# Mutational analysis of a minibinder designed against a LOG family protein

Target, a LOG family protein from a Phycisphaerae bacterium: MNPPERPVVTTFGSSKPKPPDPRYSQAYELGCALGQAGYTLCNGGYGGTMEATAKGAKDAGSSTIGVTCTCFSRSGPNPYIDREIPTDDLMARLKILLDIGQAYVVLPGGSGTLVELALVWELIAKRLAPVRPIILYGHFWQPVIRITAAERPDTANLVQTAANHEEAVKLIAKALPHPA

Starting binder, 74 residues: GEEPVTSLSSEDIRRVAGLARTSLPGHREAFRRFTPKAQDAFVLLLEILARNGSPDQEHAKKVLAASRAVLAAE

Structure prediction before any mutation:
């Protein structure tokens, strides 16, 4: 009997936080929780919350995937990425991040994170991607959801909010086949 | 025969999704131009898509089999 394959959770968030910024430790704790729950962590592979979640997942014994892009002047992914998927343009990177994720956790961030949230939400709302959980980490993005969902109020149900890493994992586990 | 390909392009992604008009022989040619690291990354992508309920799942399985055949032939 083969063990089930680990589902992939894609996370998005700011590239800016560094220790001792509380946003870094919060992302680290989320990464730990996802790894402990048996999920593979996927993100864009660079710094800030991407580094923090990857570090947490790796410390919890899980695998990490970073989807990088040559369009950034970087020498490579952060040291906590186990497997790199390098791309040569931003749209290829976004497409892969969405396609391999079976659940999405959106941490606070700027316009780059907003693009990722809006894209995954719109594709799922239009049935152009499979319906999968979209988890907002905390309340940072809720005003954006409220304003934009006014046009189609039923699309607000596609997005859920988790107050902490325990809630995030519970919401994901509810929607996905195990991991264990 | 040109420089090895080190990263995945939008065309490579379209090929996985079946959106590009690329035959399996055309895929094998493109895949051979990847560096070993890029081949590993592309196989990882295909392996995940082949099992995660993606609408591209069946096409990803075909492309994965073709990619593995190239690797086996060395």
């Amino acid at each position: 009997m083969n063990p089930p394959e680990r589902p992939v959770v894609t996370t998005f968030g700011s590239s800016k936080p560094k220790p001792p910024d509380p946003r870094y430790s919060q992302a680290y704790e989320l990464g730990c929780a996802l790894g402990q729950a048996g999920y593979t962590l996927c993100n864009g592979g660079y710094g800030g919350t991407m580094e923090a979640t990857a570090k947490g997942a790796k410390d919890a014994g899980s695998s990490t995937i970073g989807v990088t892009c040559t369009c950034f002047s970087r020498s490579g992914p952060n040291p906590y990425i186990d497997r790199e998927i390098p791309t040569d343009d931003l749209m290829a990177r976004l497409k892969i991040l969405l396609d391999i994720g079976q659940a999405y956790v959106v941490l606070p961030g700027g316009s780059g994170t907003l693009v990722e949230l809006a894209l995954v939400w719109e594709l799922i709302a239009k049935r152009l991607a499979p319906v999968r959980p979209i988890i907002l980490y905390g309340h940072f993005w809720q005003p954006v959801i409220r304003i934009t969902a006014a046009e189609r109020p039923d699309t607000a149900n596609l997005v859920q909010t988790a107050a902490n890493h325990e809630e995030a994992v519970k919401l994901i586990a509810k929607a996905l086949p195990h991991p264990a | 025969g040109e420089e090895p390909v080190t990263s995945l392009s939008s065309e490579d992604i379209r090929r996985v999704a079946g959106l590009a008009r690329t035959s399996l022989p055309g895929h094998r040619e493109a895949f051979r131009r990847f560096t070993p690291k890029a081949q590993d990354a592309f196989v990882l992508l295909l392996e995940i898509l082949a099992r995660n309920g993606s609408p591209d799942q069946e096409h990803a399985k075909k492309v994965l089999a073709a990619s593995r055949a190239v690797l086996a032939a060395e």

The site on the target comprised strand residues V8, I65 and R83 to T87, a helical face including I96, D99 and I100, and loop residues including E5, D88 and D89. The starting binder met it mainly through helix 3, its flanking region and the segment leading into helix 1. All structures and outcomes were computed rather than measured, so every statement about binding is a prediction.

## 1. H to E at position 59

Mutating H to E at position 59, in binder helix 4, was predicted to destabilize the starting complex greatly. Neither residue touched the target consistently, so the contacts did not explain the loss.

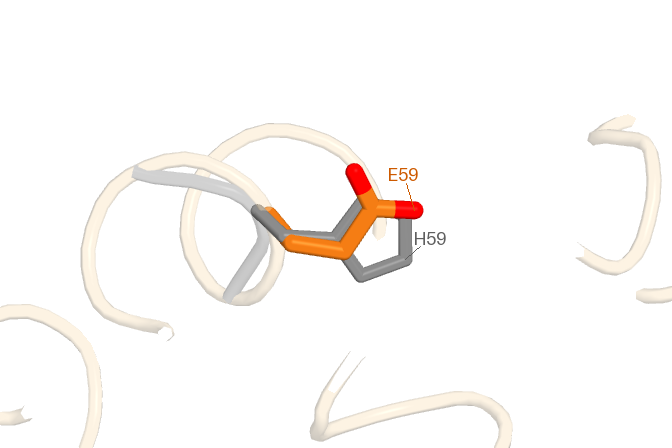
H to E at position 59, with the old side chain in gray and the new one in orange; target residues, blue in the close-ups, are too distant to appear here. In every panel, a dashed line is a polar contact in that particular model; some don't hold up in repeat predictions, and the text doesn't count them.

## 2. R to S at position 51

With R changed to S at position 51, in helix 3, predicted affinity fell. Arginine had lain against target E5 and formed a salt bridge with it, whereas serine made only a hydrogen bond. Losing the charge pair probably mattered in this background.

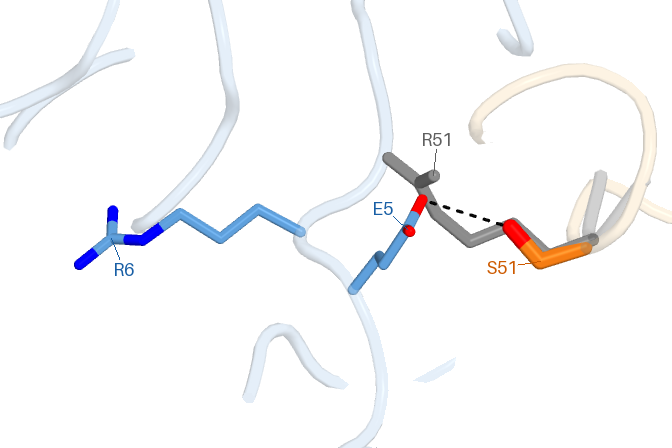
R to S at position 51, with target E5 and R6.

## 3. R to N at position 51

Replacing R with N at position 51 lowered predicted affinity sharply. Asparagine only grazed target P3 and retained no contact with E5, which may explain why it fared worse than serine. The starting sequence remained the best design so far.

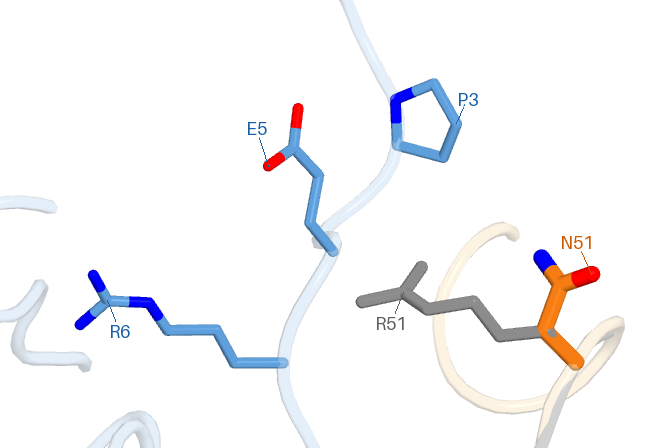
R to N at position 51, with target P3, E5 and R6.

## 4. D to N at position 12

The mutation of D to N at position 12, in helix 1, was predicted to stabilize the complex and was carried forward. Neither side chain engaged the target steadily. Elsewhere, binder D40 gained a salt bridge with target R83, while binder L8, S10 and I13 lost interactions with target I85, D89 and K95, respectively. The benefit appeared indirect, perhaps from removing a negative charge in the general vicinity of target D88 and D89.

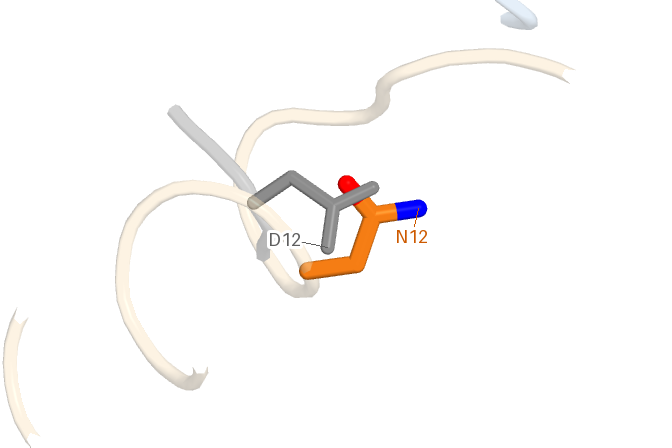
D to N at position 12, with no target residue near enough to draw.

## 5. S to H at position 7

Changing S to H at position 7, in the binder's opening loop, was predicted to destabilize the complex relative to design 4. Histidine kept serine's contacts with target P86 and T87 and added T70 and D88. Binder S10 regained its hydrogen bond to target D89, but binder D56 came close to the similarly charged target D99. That repulsion, or the cost of accommodating a ring, may have outweighed the added contact.

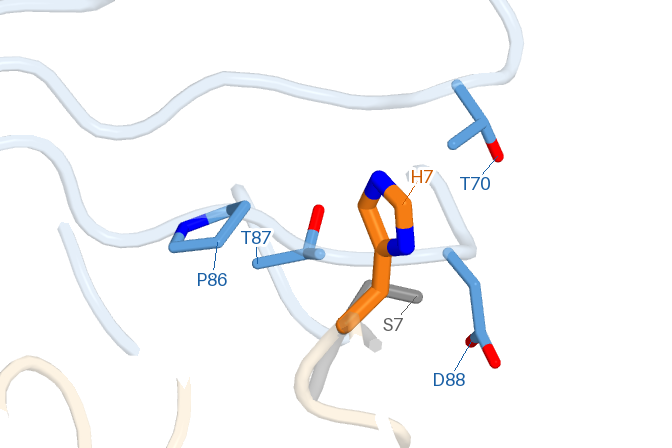
S to H at position 7, with target T70, P86, T87 and D88.

## 6. L to Y at position 45

Predicted affinity rose when L was changed to Y at position 45, in helix 3. Leucine had contacted only target I96; tyrosine also reached I100 and D99, hydrogen bonding to the latter. A hydrophobic ring with a polar tip plausibly suited this mixed surface. Binder S7 also gained contact with target D88, and binder S10 recovered its hydrogen bond to D89. Carrying N12 and Y45, this became the best design so far.

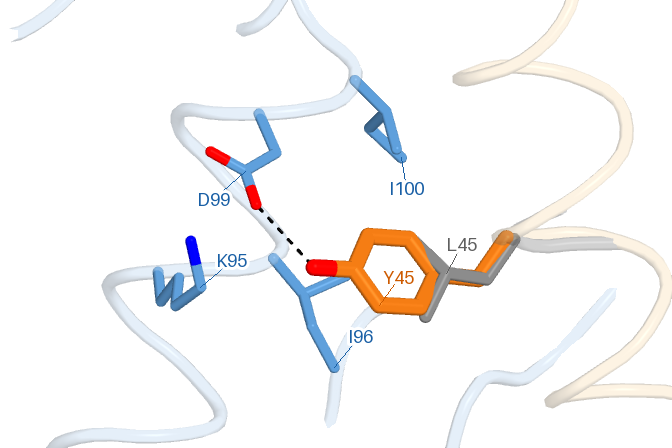
L to Y at position 45, with target K95, I96, D99 and I100.

## 7. Y to R at position 45

Substituting Y with R at position 45 left predicted affinity essentially unchanged. Arginine contacted only target I96, so tyrosine's hydrogen bond was not indispensable. A positive charge near target D99 may have compensated, although no salt bridge was seen. Tyrosine was retained.

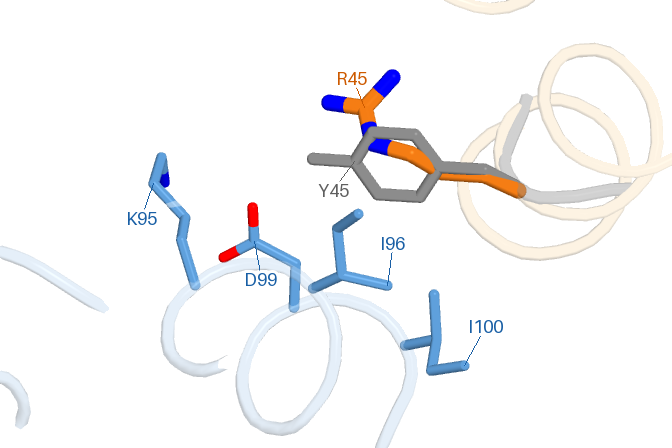
Y to R at position 45, with target K95, I96, D99 and I100.

## 8. Y to M at position 45

The change from Y to M at position 45 was predicted to destabilize the complex. Methionine also touched only target I96, while binder L49 gained contact with target I100. Since leucine and methionine both trailed tyrosine and arginine matched it, a polar or positive end near target D99 seemed useful.

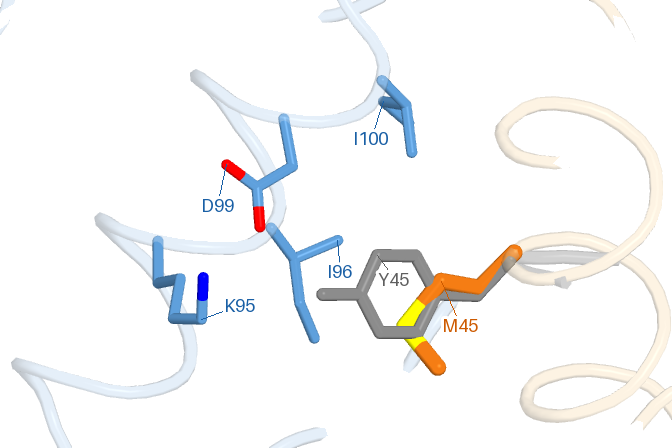
Y to M at position 45, with target K95, I96, D99 and I100.

## 9. A to I at position 41

Mutating A to I at position 41, in helix 3, caused a large fall in predicted affinity. Alanine had rested against target I85; isoleucine added P86, and binder L8 reached target I96. However, binder K37 lost its salt bridge and packing with target E84, and binder S7 lost contact with D88. The extra bulk probably shifted the binder on the strand.

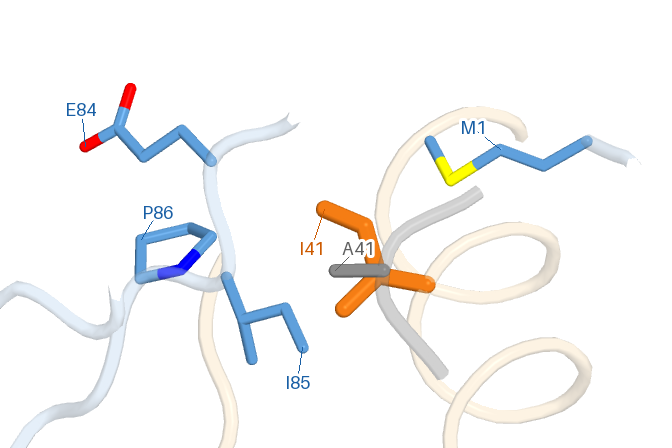
A to I at position 41, with target M1, E84, I85 and P86.

## 10. R to S at position 51

Changing R to S at position 51, now alongside N12 and Y45, had little effect on predicted affinity. In this background arginine lay against target E5 and hydrogen bonded to the backbone of P4 and R6, without the earlier salt bridge. Serine made no lasting contact, while binder D40 picked up target M1. The contrast with design 2 suggested that arginine's value depended on context. R51 was kept.

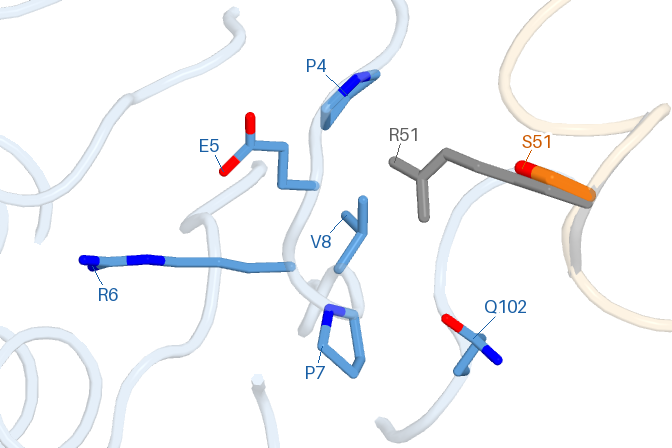
R to S at position 51, with target P4, E5, R6, P7, V8 and Q102.

## 11. A to Y at position 41

Predicted affinity fell with the mutation of A to Y at position 41. Tyrosine contacted target P86 in place of I85, and binder L8 and I13 gained contacts with target I85 and I96, respectively. As with isoleucine, binder K37 and S7 disengaged from target E84 and D88. The larger tyrosine cost less than isoleucine, so shape probably mattered as well as volume.

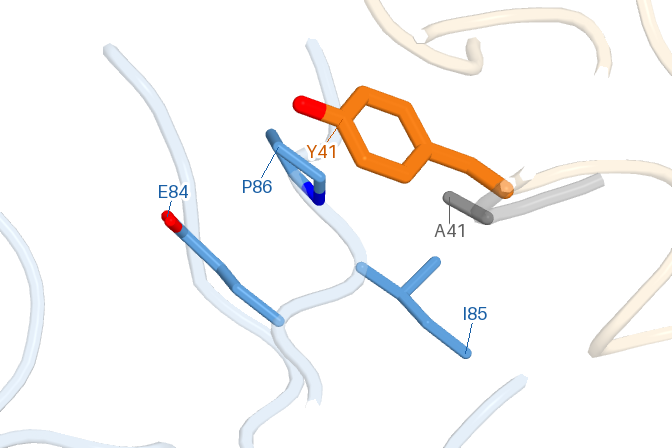
A to Y at position 41, with target E84, I85 and P86.

## 12. K to H at position 37

Replacing K with H at position 37, in helix 3, was predicted to leave the complex about as stable as before. Histidine stayed against target E84, exchanged lysine's salt bridge for a hydrogen bond and added contact with P86. These changes apparently balanced, and lysine was retained.

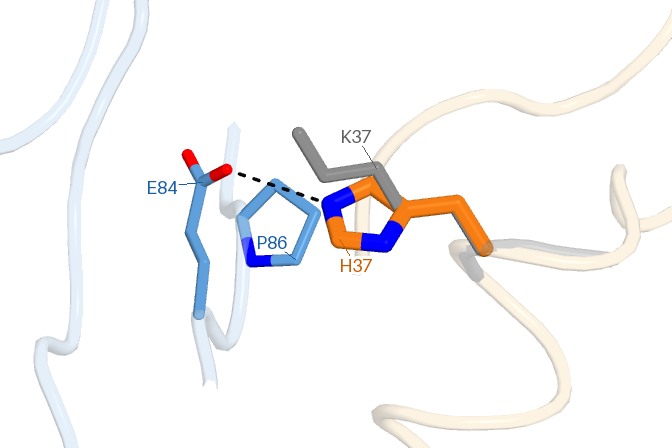
K to H at position 37, with target E84 and P86.

## 13. L to Y at position 8

The mutation of L to Y at position 8, in the opening loop, was predicted to destabilize the complex severely. Backbone hydrogen bonds to target P86 and D88 persisted, tyrosine added contact with I85, and binder I13 settled against target I96. Binder S10, however, lost a hydrogen bond to target D89. The ring may have strained this segment, although the contacts did not fully account for so large a loss.

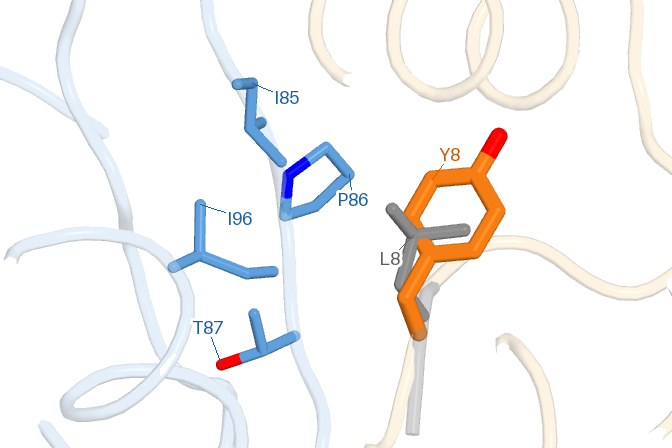
L to Y at position 8, with target I85, P86, T87 and I96.

## 14. I to V at position 13

Shortening I to V at position 13, in helix 1, made no clear difference to predicted affinity. Isoleucine had only brushed target I96, and valine made no persistent contact; binder S7 also lost contact with target D88. This position appeared peripheral, and isoleucine was kept.

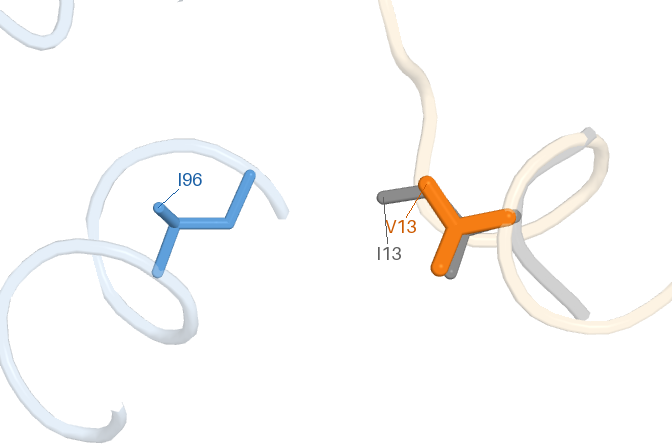
I to V at position 13, with target I96.

## 15. A to L at position 41

With A changed to L at position 41, predicted affinity fell steeply. Leucine touched target I85 and P86, while binder L8 and P55 gained contacts with target I96 and A129, respectively. Binder K37 and S7 again lost target E84 and D88. All three larger residues therefore disrupted the same contacts, suggesting that helix 3 needed a close approach here.

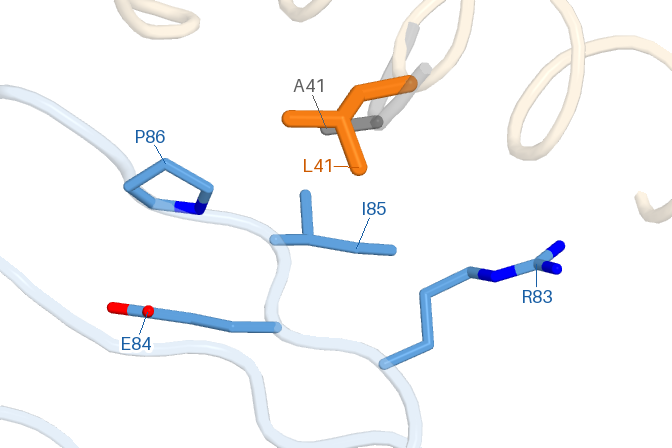
A to L at position 41, with target R83, E84, I85 and P86.

## 16. K to R at position 37

Exchanging K for R at position 37 left predicted affinity roughly level. Arginine preserved the salt bridge with target E84 and lay against P86 instead of E84. As with histidine, a polar interaction with E84 seemed sufficient, and lysine was retained.

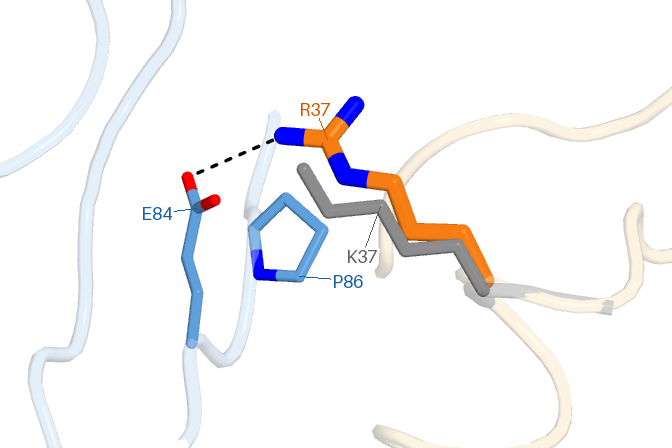
K to R at position 37, with target E84 and P86.

## Final design and interface preferences

Design 6 was the best overall, combining D to N at position 12 with L to Y at position 45. Its predicted affinity was far above that of the starting binder, and its interface was modeled with confidence.

Final binder: GEEPVTSLSSENIRRVAGLARTSLPGHREAFRRFTPKAQDAFVLYLEILARNGSPDQEHAKKVLAASRAVLAAE

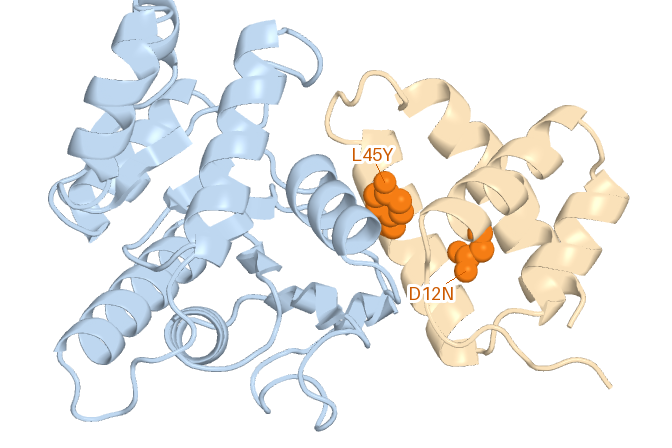
The final complex, with the target in pale blue, the binder in pale orange and the side chains that differ from the start as orange spheres.

The predictions favored a binder anchored by helix 3, with small A41 against target I85 and a long, polar-tipped residue, Y or R, at position 45 beside target I96 and D99. Binder L44 covered target I65, R83 and I85, binder I48 covered V8 and I100, and binder N52 hydrogen bonded to D99 and R132, although these three positions were not varied. In the opening segment, S7 and L8 were preferred to the rings tried, with the L8 backbone bonded to target P86 and D88 and binder S10 bonded to D89.

At the margins, the predictions favored neutral N over D at binder position 12 and accepted K, R or H at position 37 opposite target E84. Arginine was the most dependable choice at position 51, although serine matched it in the later background. They argued against added bulk at position 41, purely hydrophobic L or M at 45, N at 51 and E at 59.